Client: A tyrosine sits on a strand beside the helices of my target site, on a bacterial RelE/ParE family toxin from a type II toxin-antitoxin system. What does a nanobody need to fit there?

The target sequence is: MYKIEYLPCALDDLKEIAGYIMDKLDNPIAAENLVKEIVEKVDLLSDFPYSAPCYMPIKSLTHEYRKLLVKNYFIFYKVNETEKTVTVARIIYARRNIGTLLENT

The starting nanobody is: EVQLVESGGGLVQPGGSLRLSCAASGFISSVYAIGWFRQAPGQEREFVAWISMYDDRTYYSDSAKGRFTISRDNAKNTVYLQMNSLKPEDTGVYFCAKLFPFSRSPRFADSWGQGTQVTVSS

Predicted complex (target, then binder):
Amino acid sequence: MYKIEYLPCALDDLKEIAGYIMDKLDNPIAAENLVKEIVEKVDLLSDFPYSAPCYMPIKSLTHEYRKLLVKNYFIFYKVNETEKTVTVARIIYARRNIGTLLENT
Amino acid sequence: EVQLVESGGGLVQPGGSLRLSCAASGFISSVYAIGWFRQAPGQEREFVAWISMYDDRTYYSDSAKGRFTISRDNAKNTVYLQMNSLKPEDTGVYFCAKLFPFSRSPRFADSWGQGTQVTVSS
Repeated sequence: MYKIEYLPCALDDLKEIAGYIMDKLDNPIAAENLVKEIVEKVDLLSDFPYSAPCYMPIKSLTHEYRKLLVKNYFIFYKVNETEKTVTVARIIYARRNIGTLLENT
Repeated sequence: EVQLVESGGGLVQPGGSLRLSCAASGFISSVYAIGWFRQAPGQEREFVAWISMYDDRTYYSDSAKGRFTISRDNAKNTVYLQMNSLKPEDTGVYFCAKLFPFSRSPRFADSWGQGTQVTVSS
């Protein structure tokens, strides 16, 4: 239903992630599996574009972005309802210690 | 869903040329590549080449490099494999595939065409 597109910077993010695992960690199978899972999970947004929660930072962004988690990576995307398009903007390594921060409250 | 249809196979003498076509019937996200694999009788499918749907970057197997050229016509939604200086070892069924990015293994093809036979024989 919705067309999936990737911004150039998101494709660069994906290339950097895959390249790091392939070359620095010497694990091409893991790199290929991760890329496959990211692409497959993003492709599901063609049918379920609103399935991931909104990402709403207080300062500099509107309420347009949504944040999909795949393994240890956040996929930031927008939905354009008029054009029926899901645009992937960034793919970023997720932080792992948010739960620890919340315990100090 | 994308359908891939190969054409252009045939019988050719050693040293000859063939141009294979892979026509796609639908939208393919720019994250994917379209690639060619080949399968000789009794062998596993082996990678030949791919082209990126985003920036037309290409990658070739060692056996294809220098002899084969992969290209794309965006207006016709078609990928071509120009095969020159063909050898008997190039004989096999050639398959077009929609590949997850950066992949050279058939296990990372999301979908396949039906195949087109290429026979190089004197």

Consultant: That is target Tyr6, which the binder's CDR1 loop meets along with Leu11 and Val39. CDR2 lies near target Pro8, and CDR3 covers the helical surface around target Ala18, Val35 and Lys36. Numbering runs sequentially along each chain, without an antibody scheme. All structures and binding effects here are computed predictions, not measurements.

Client: What happens with Val31Pro and Arg57Ser together?

Consultant: The predicted effect is positive, and the pair becomes the running best. Binder Arg57 sits close to target Lys15, while serine makes no lasting contact, so the change may relieve repulsion between positive charges. Pro31 keeps valine's contacts with target Tyr6 and Val39 but loses Leu11, and binder Tyr54 gains a hydrogen bond to target Asp12. This step cannot divide the credit between the mutations.

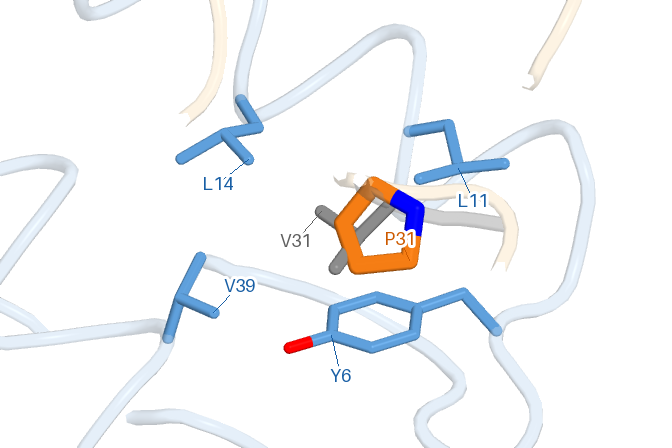
Val31Pro, with the old side chain gray, the new one orange, and target Tyr6, Leu11, Leu14 and Val39 blue. Each close-up shows one of several predicted models, with close polar atoms joined by dashes; the text follows the consensus of the predictions, so the two can differ.

Client: How about Pro31Met with Arg104Tyr?

Consultant: That variant is expected to be a much weaker binder. Beforehand, Pro31 rests against target Tyr6 and Val39, and the backbone of binder Arg104 hydrogen-bonds to target Glu32. Afterwards, the nanobody cannot be placed reliably. Methionine may be too long, or tyrosine may disturb CDR3. Neither is kept.

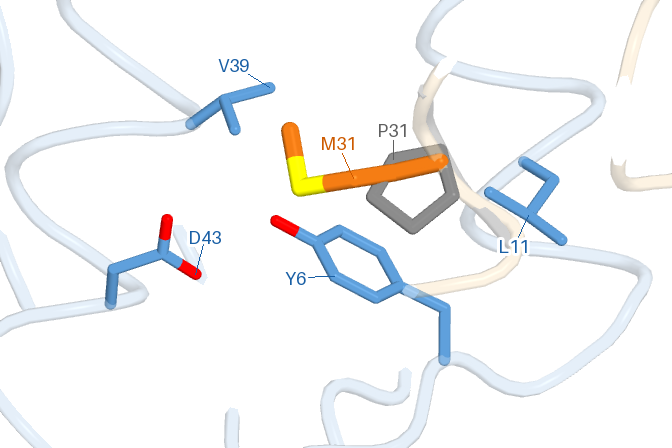
Pro31Met overlaid on the earlier pose, near target Tyr6, Leu11 and Val39.

Client: What does Phe102Glu do?

Consultant: Its predicted effect is strongly negative, so phenylalanine stays. The ring lies among target Leu14, Lys15, Ala18 and Val35, and the glutamate variant has no dependable bound arrangement. Despite the nearby lysine, this pocket is mostly nonpolar, and burying a charge there is probably costly.

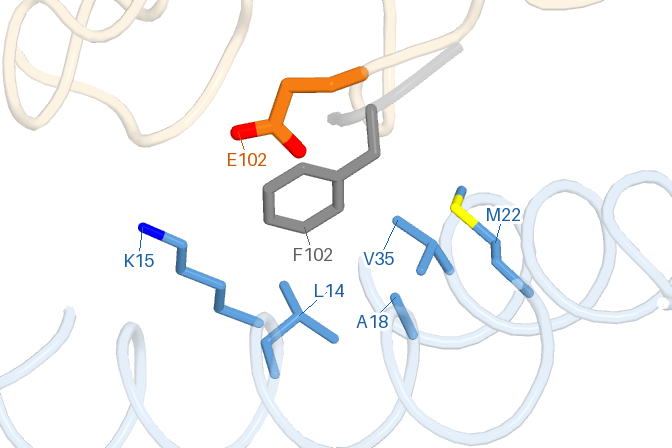
Phe102Glu overlaid on the earlier pose, among target Leu14, Lys15, Ala18 and Val35.

Client: And Tyr32Gly, in CDR1?

Consultant: A much weaker binder is expected, and the running best stands. Binder Tyr32 both leans on target Val39 and hydrogen-bonds to target Asp43. The variant's placement is uncertain, but glycine has no side chain for either job and may also loosen the loop.

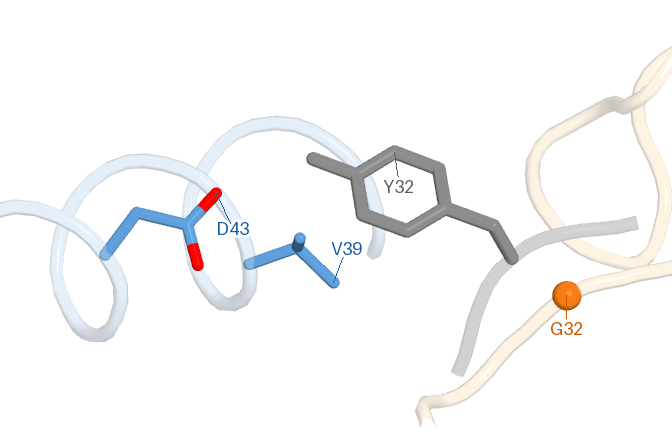
Tyr32Gly beside target Val39 and Asp43.

Client: What comes of Pro101Val?

Consultant: The predicted effect is strongly negative, and proline is retained. It contacts target Val35 and Val39, whereas valine only grazes Val35. Its neighbours change too: binder Phe100 picks up target Val35, while binder Phe102 trades target Leu14 and Val35 for Met22. Proline's rigid backbone probably shapes the loop so that Phe102 sits in its pocket.

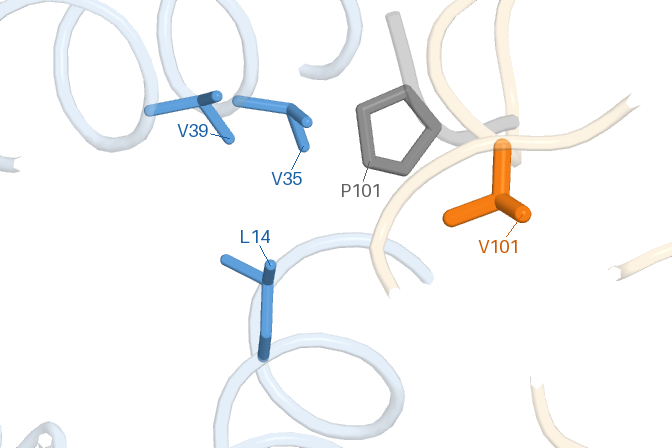
Pro101Val with target Leu14, Val35 and Val39.

Client: How does Phe108Pro fare?

Consultant: It is expected to be a far weaker binder and is dropped. Binder Phe108 lies across target Glu32, Asn33 and Lys36, polar residues whose carbon segments can still support a ring. No trustworthy complex emerges with proline, which offers less surface and may bend CDR3.

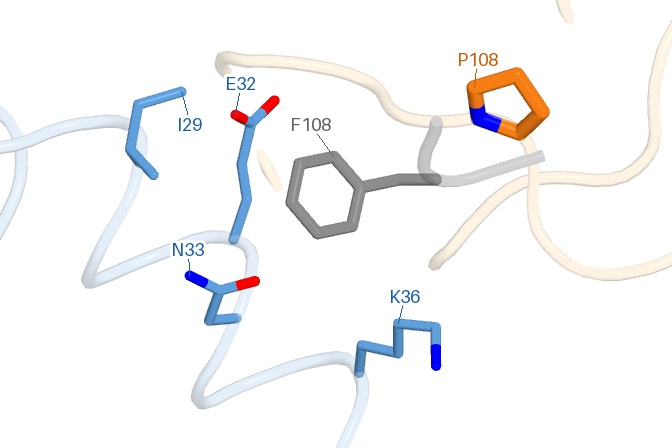
Phe108Pro overlaid on the earlier pose, by target Glu32, Asn33 and Lys36.

Client: What about Tyr32Val?

Consultant: The predicted effect is strongly negative, so Tyr32 remains. Where this variant sits is unclear. Valine could in principle touch target Val39, but its side chain cannot hydrogen-bond to Asp43. Taken with glycine, this suggests that the position needs tyrosine's reach, its hydroxyl, or both.

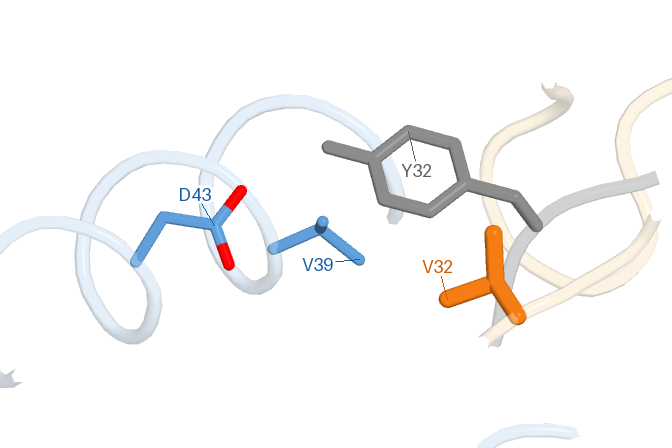
Tyr32Val beside target Val39 and Asp43.

Client: Suppose Phe102Tyr and Phe108Tyr come together.

Consultant: The result is expected to be a much weaker binder, and neither mutation carries forward. Each ring gains only a hydroxyl, yet the binding geometry becomes uncertain. A polar group may be unwelcome near target Leu14 and Ala18, or may disturb the fit along target Glu32 and Lys36. Either could be responsible.

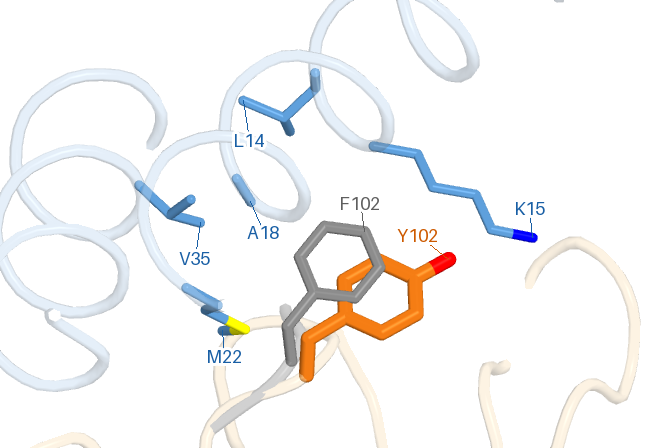
Phe102Tyr overlaid on the earlier pose, among target Leu14, Lys15, Ala18 and Val35.

Client: And Phe102Leu alone?

Consultant: Its predicted effect is strongly negative, leaving the running best unchanged. Leucine is nonpolar, but the variant finds no reliable position on the target. Hydrophobicity alone seems insufficient: spanning target Leu14, Lys15, Ala18 and Val35 may take a larger, flat ring.

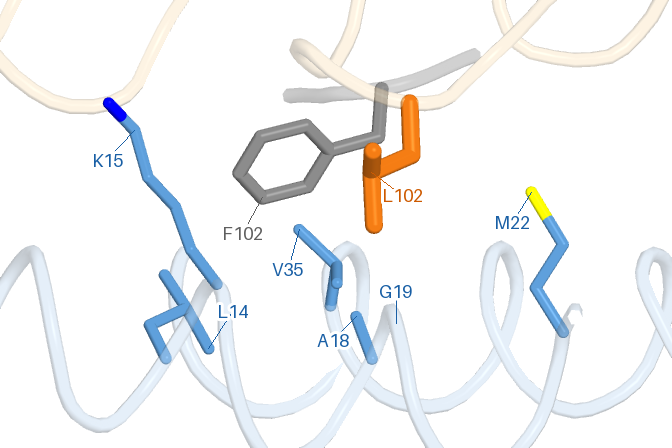
Phe102Leu with target Leu14, Lys15, Ala18, Met22 and Val35.

Client: What does Phe102Gln give?

Consultant: A far weaker binder is expected, so it is set aside. The ring's pocket contacts give way to no clear arrangement. Since glutamine is neutral, charge is unlikely to be the whole problem with glutamate. Both put a flexible, polar side chain against a largely nonpolar surface.

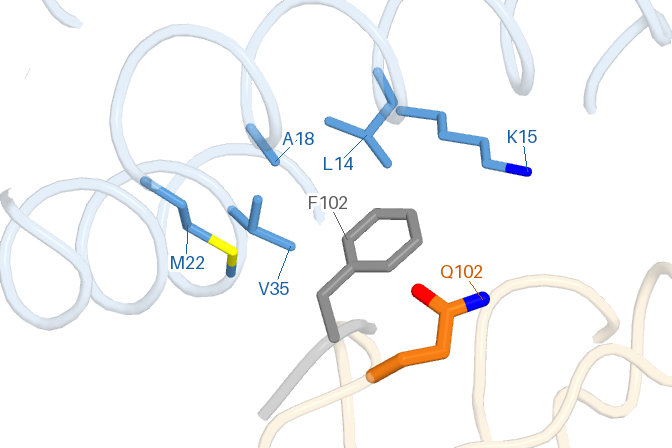
Phe102Gln overlaid on the earlier pose, among target Leu14, Lys15, Ala18 and Val35.

Client: How about Phe108Trp?

Consultant: The predicted effect is strongly negative, and Phe108 stays. Tryptophan is aromatic too, but its contacts cannot be assigned with confidence. Its double ring may be too bulky for the spot phenylalanine occupies against target Glu32, Asn33 and Lys36.

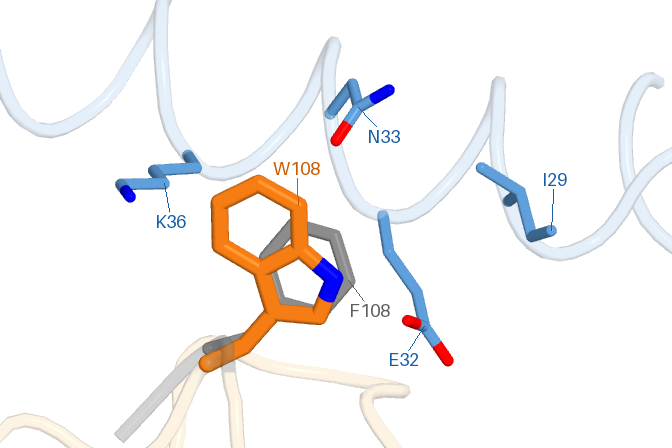
Phe108Trp by target Ile29, Glu32, Asn33 and Lys36.

Client: What if Phe102Leu is paired with Phe108Lys?

Consultant: That is expected to be a much weaker binder and is not kept. Both rings are gone, and no convincing complex remains. The new lysine could repel target Lys36, but Phe102Leu is already very damaging alone, so this step says little about lysine itself.

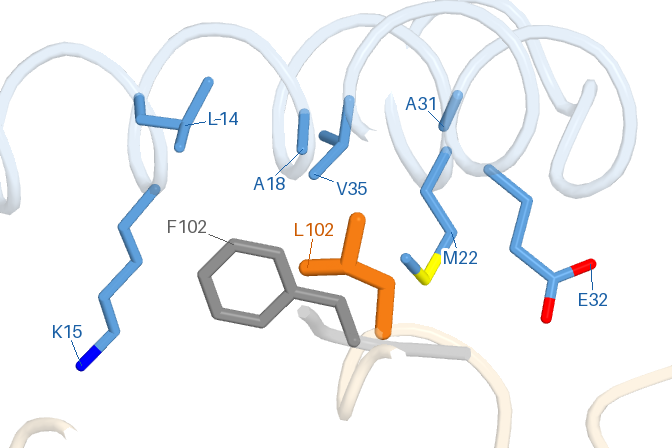
Phe102Leu with target Leu14, Ala18, Met22, Glu32 and Val35.

Client: What happens with Ser30Asn?

Consultant: The predicted effect is positive, and Asn30 joins Pro31 and Ser57 in the running best. Serine only brushes target Tyr6 and Leu11, whereas asparagine settles against Tyr6 and hydrogen-bonds to its backbone. Binder Ser29 also gains contact with target Ile4, although binder Tyr54 loses its bond to target Asp12. The longer amide side chain plausibly fastens CDR1 to the target strand, outweighing that loss.

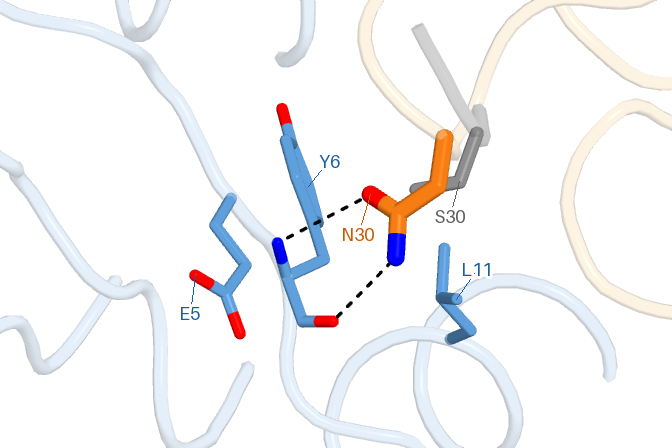
Ser30Asn beside target Glu5, Tyr6 and Leu11.

Client: And Tyr54Phe with Phe100Gly?

Consultant: Together their predicted effect is strongly negative, and both are left behind. In the running best, Tyr54 touches target Pro8 and Leu11, while Phe100 covers target Lys36, Val39 and Glu40. The variant cannot be positioned with any certainty. Glycine removes a whole ring and adds flexibility, making it the likelier cause, though this step does not isolate it.

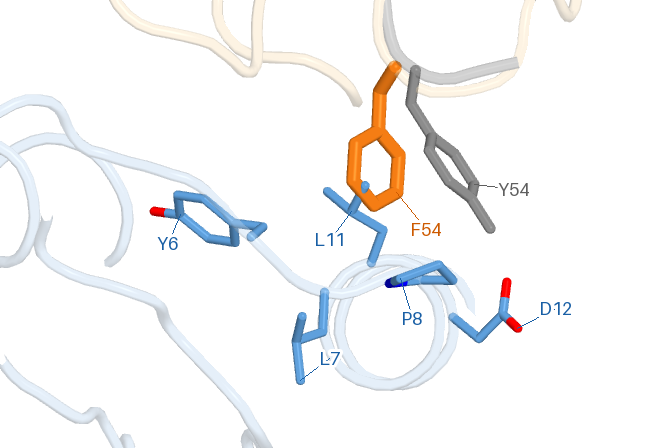
Tyr54Phe overlaid on the earlier pose, near target Pro8, Leu11 and Asp12.

Client: What does Pro31Val do?

Consultant: It is expected to give a stronger binder, so the starting valine returns to the running best. It keeps the contacts with target Tyr6 and Val39 and regains Leu11, suggesting that a compact, branched side chain suits this patch. That points to Arg57Ser as the helpful half of the first step, although binder Asn30 now makes the setting different.

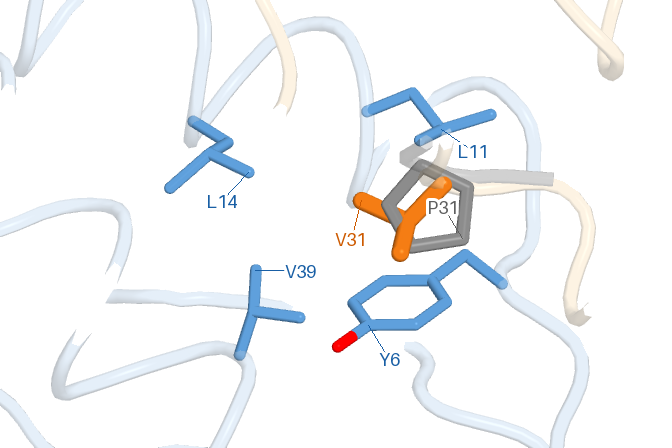
Pro31Val among target Tyr6, Leu11, Leu14 and Val39.

Client: How does Phe27Tyr fare?

Consultant: Its predicted effect is strongly negative, and the running best holds. Binder Phe27 lies against target Lys3 and Ile4, while the tyrosine variant lacks a credible placement. The hydroxyl might disturb the interface or CDR1 itself, but the contacts do not explain so large a change.

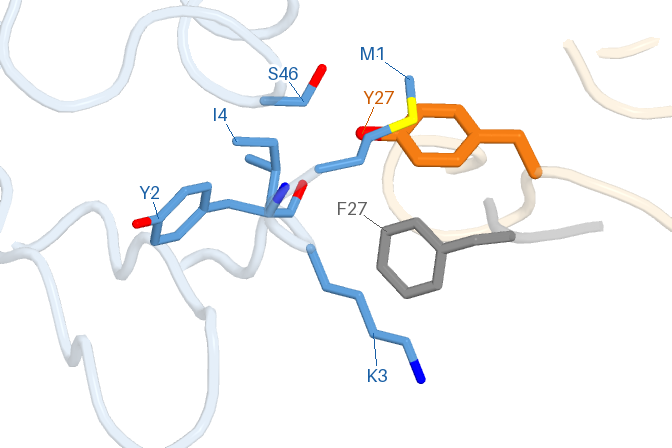
Phe27Tyr overlaid on the earlier pose, near target Tyr2, Lys3 and Ile4.

Client: And Tyr54Phe by itself?

Consultant: The predicted effect is about neutral, so the running best keeps tyrosine. Either ring contacts target Pro8 and Leu11, and the hydroxyl appears dispensable. This strengthens the case that Phe100Gly causes the loss when the two are paired.

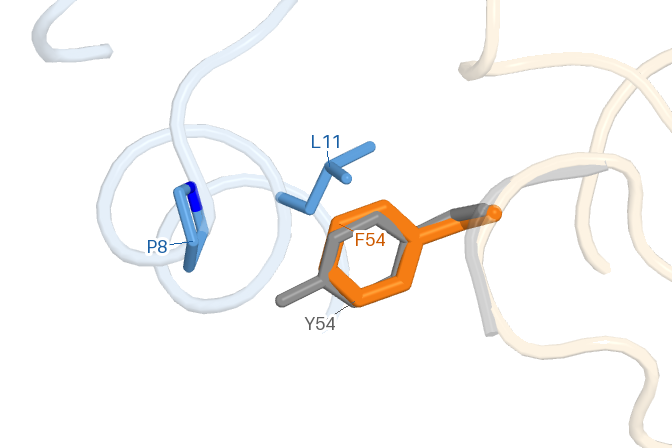
Tyr54Phe against target Pro8 and Leu11.

Client: Which design comes out best overall?

Consultant: The one carrying Ser30Asn and Arg57Ser, with valine back at position 31. It is expected to be a much stronger binder than the start. Its interface is confidently modelled and also includes a hydrogen bond from binder Ser103 to target Glu32.

Its sequence is: EVQLVESGGGLVQPGGSLRLSCAASGFISNVYAIGWFRQAPGQEREFVAWISMYDDSTYYSDSAKGRFTISRDNAKNTVYLQMNSLKPEDTGVYFCAKLFPFSRSPRFADSWGQGTQVTVSS

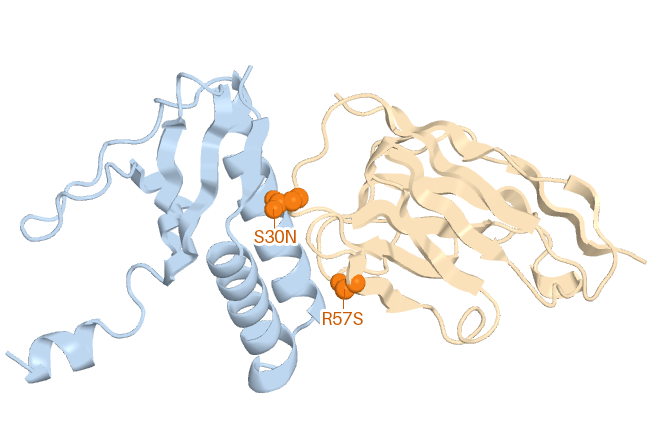
The whole final complex, with the target pale blue, the binder pale orange, and the side chains changed by Ser30Asn and Arg57Ser as orange spheres.

Client: So what does this target want from a binder?

Consultant: The predictions favor a closely fitted, nonpolar CDR3 over the helices: Phe102 in the pocket around target Leu14 and Ala18, Pro101 apparently holding the loop's shape, and Phe100 and Phe108 flanking target Lys36. In CDR1 they favor Phe27 on the target strand, Asn30 bonding to the backbone of target Tyr6, a compact Val31, and Tyr32 reaching target Asp43. Binder position 54 accepts tyrosine or phenylalanine.

They argue against polar or smaller side chains at binder position 102, proline or tryptophan at 108, a shortened residue at 32, and an added hydroxyl at 27. More tentatively, they disfavor glycine at 100 and a positive charge at 57, next to target Lys15.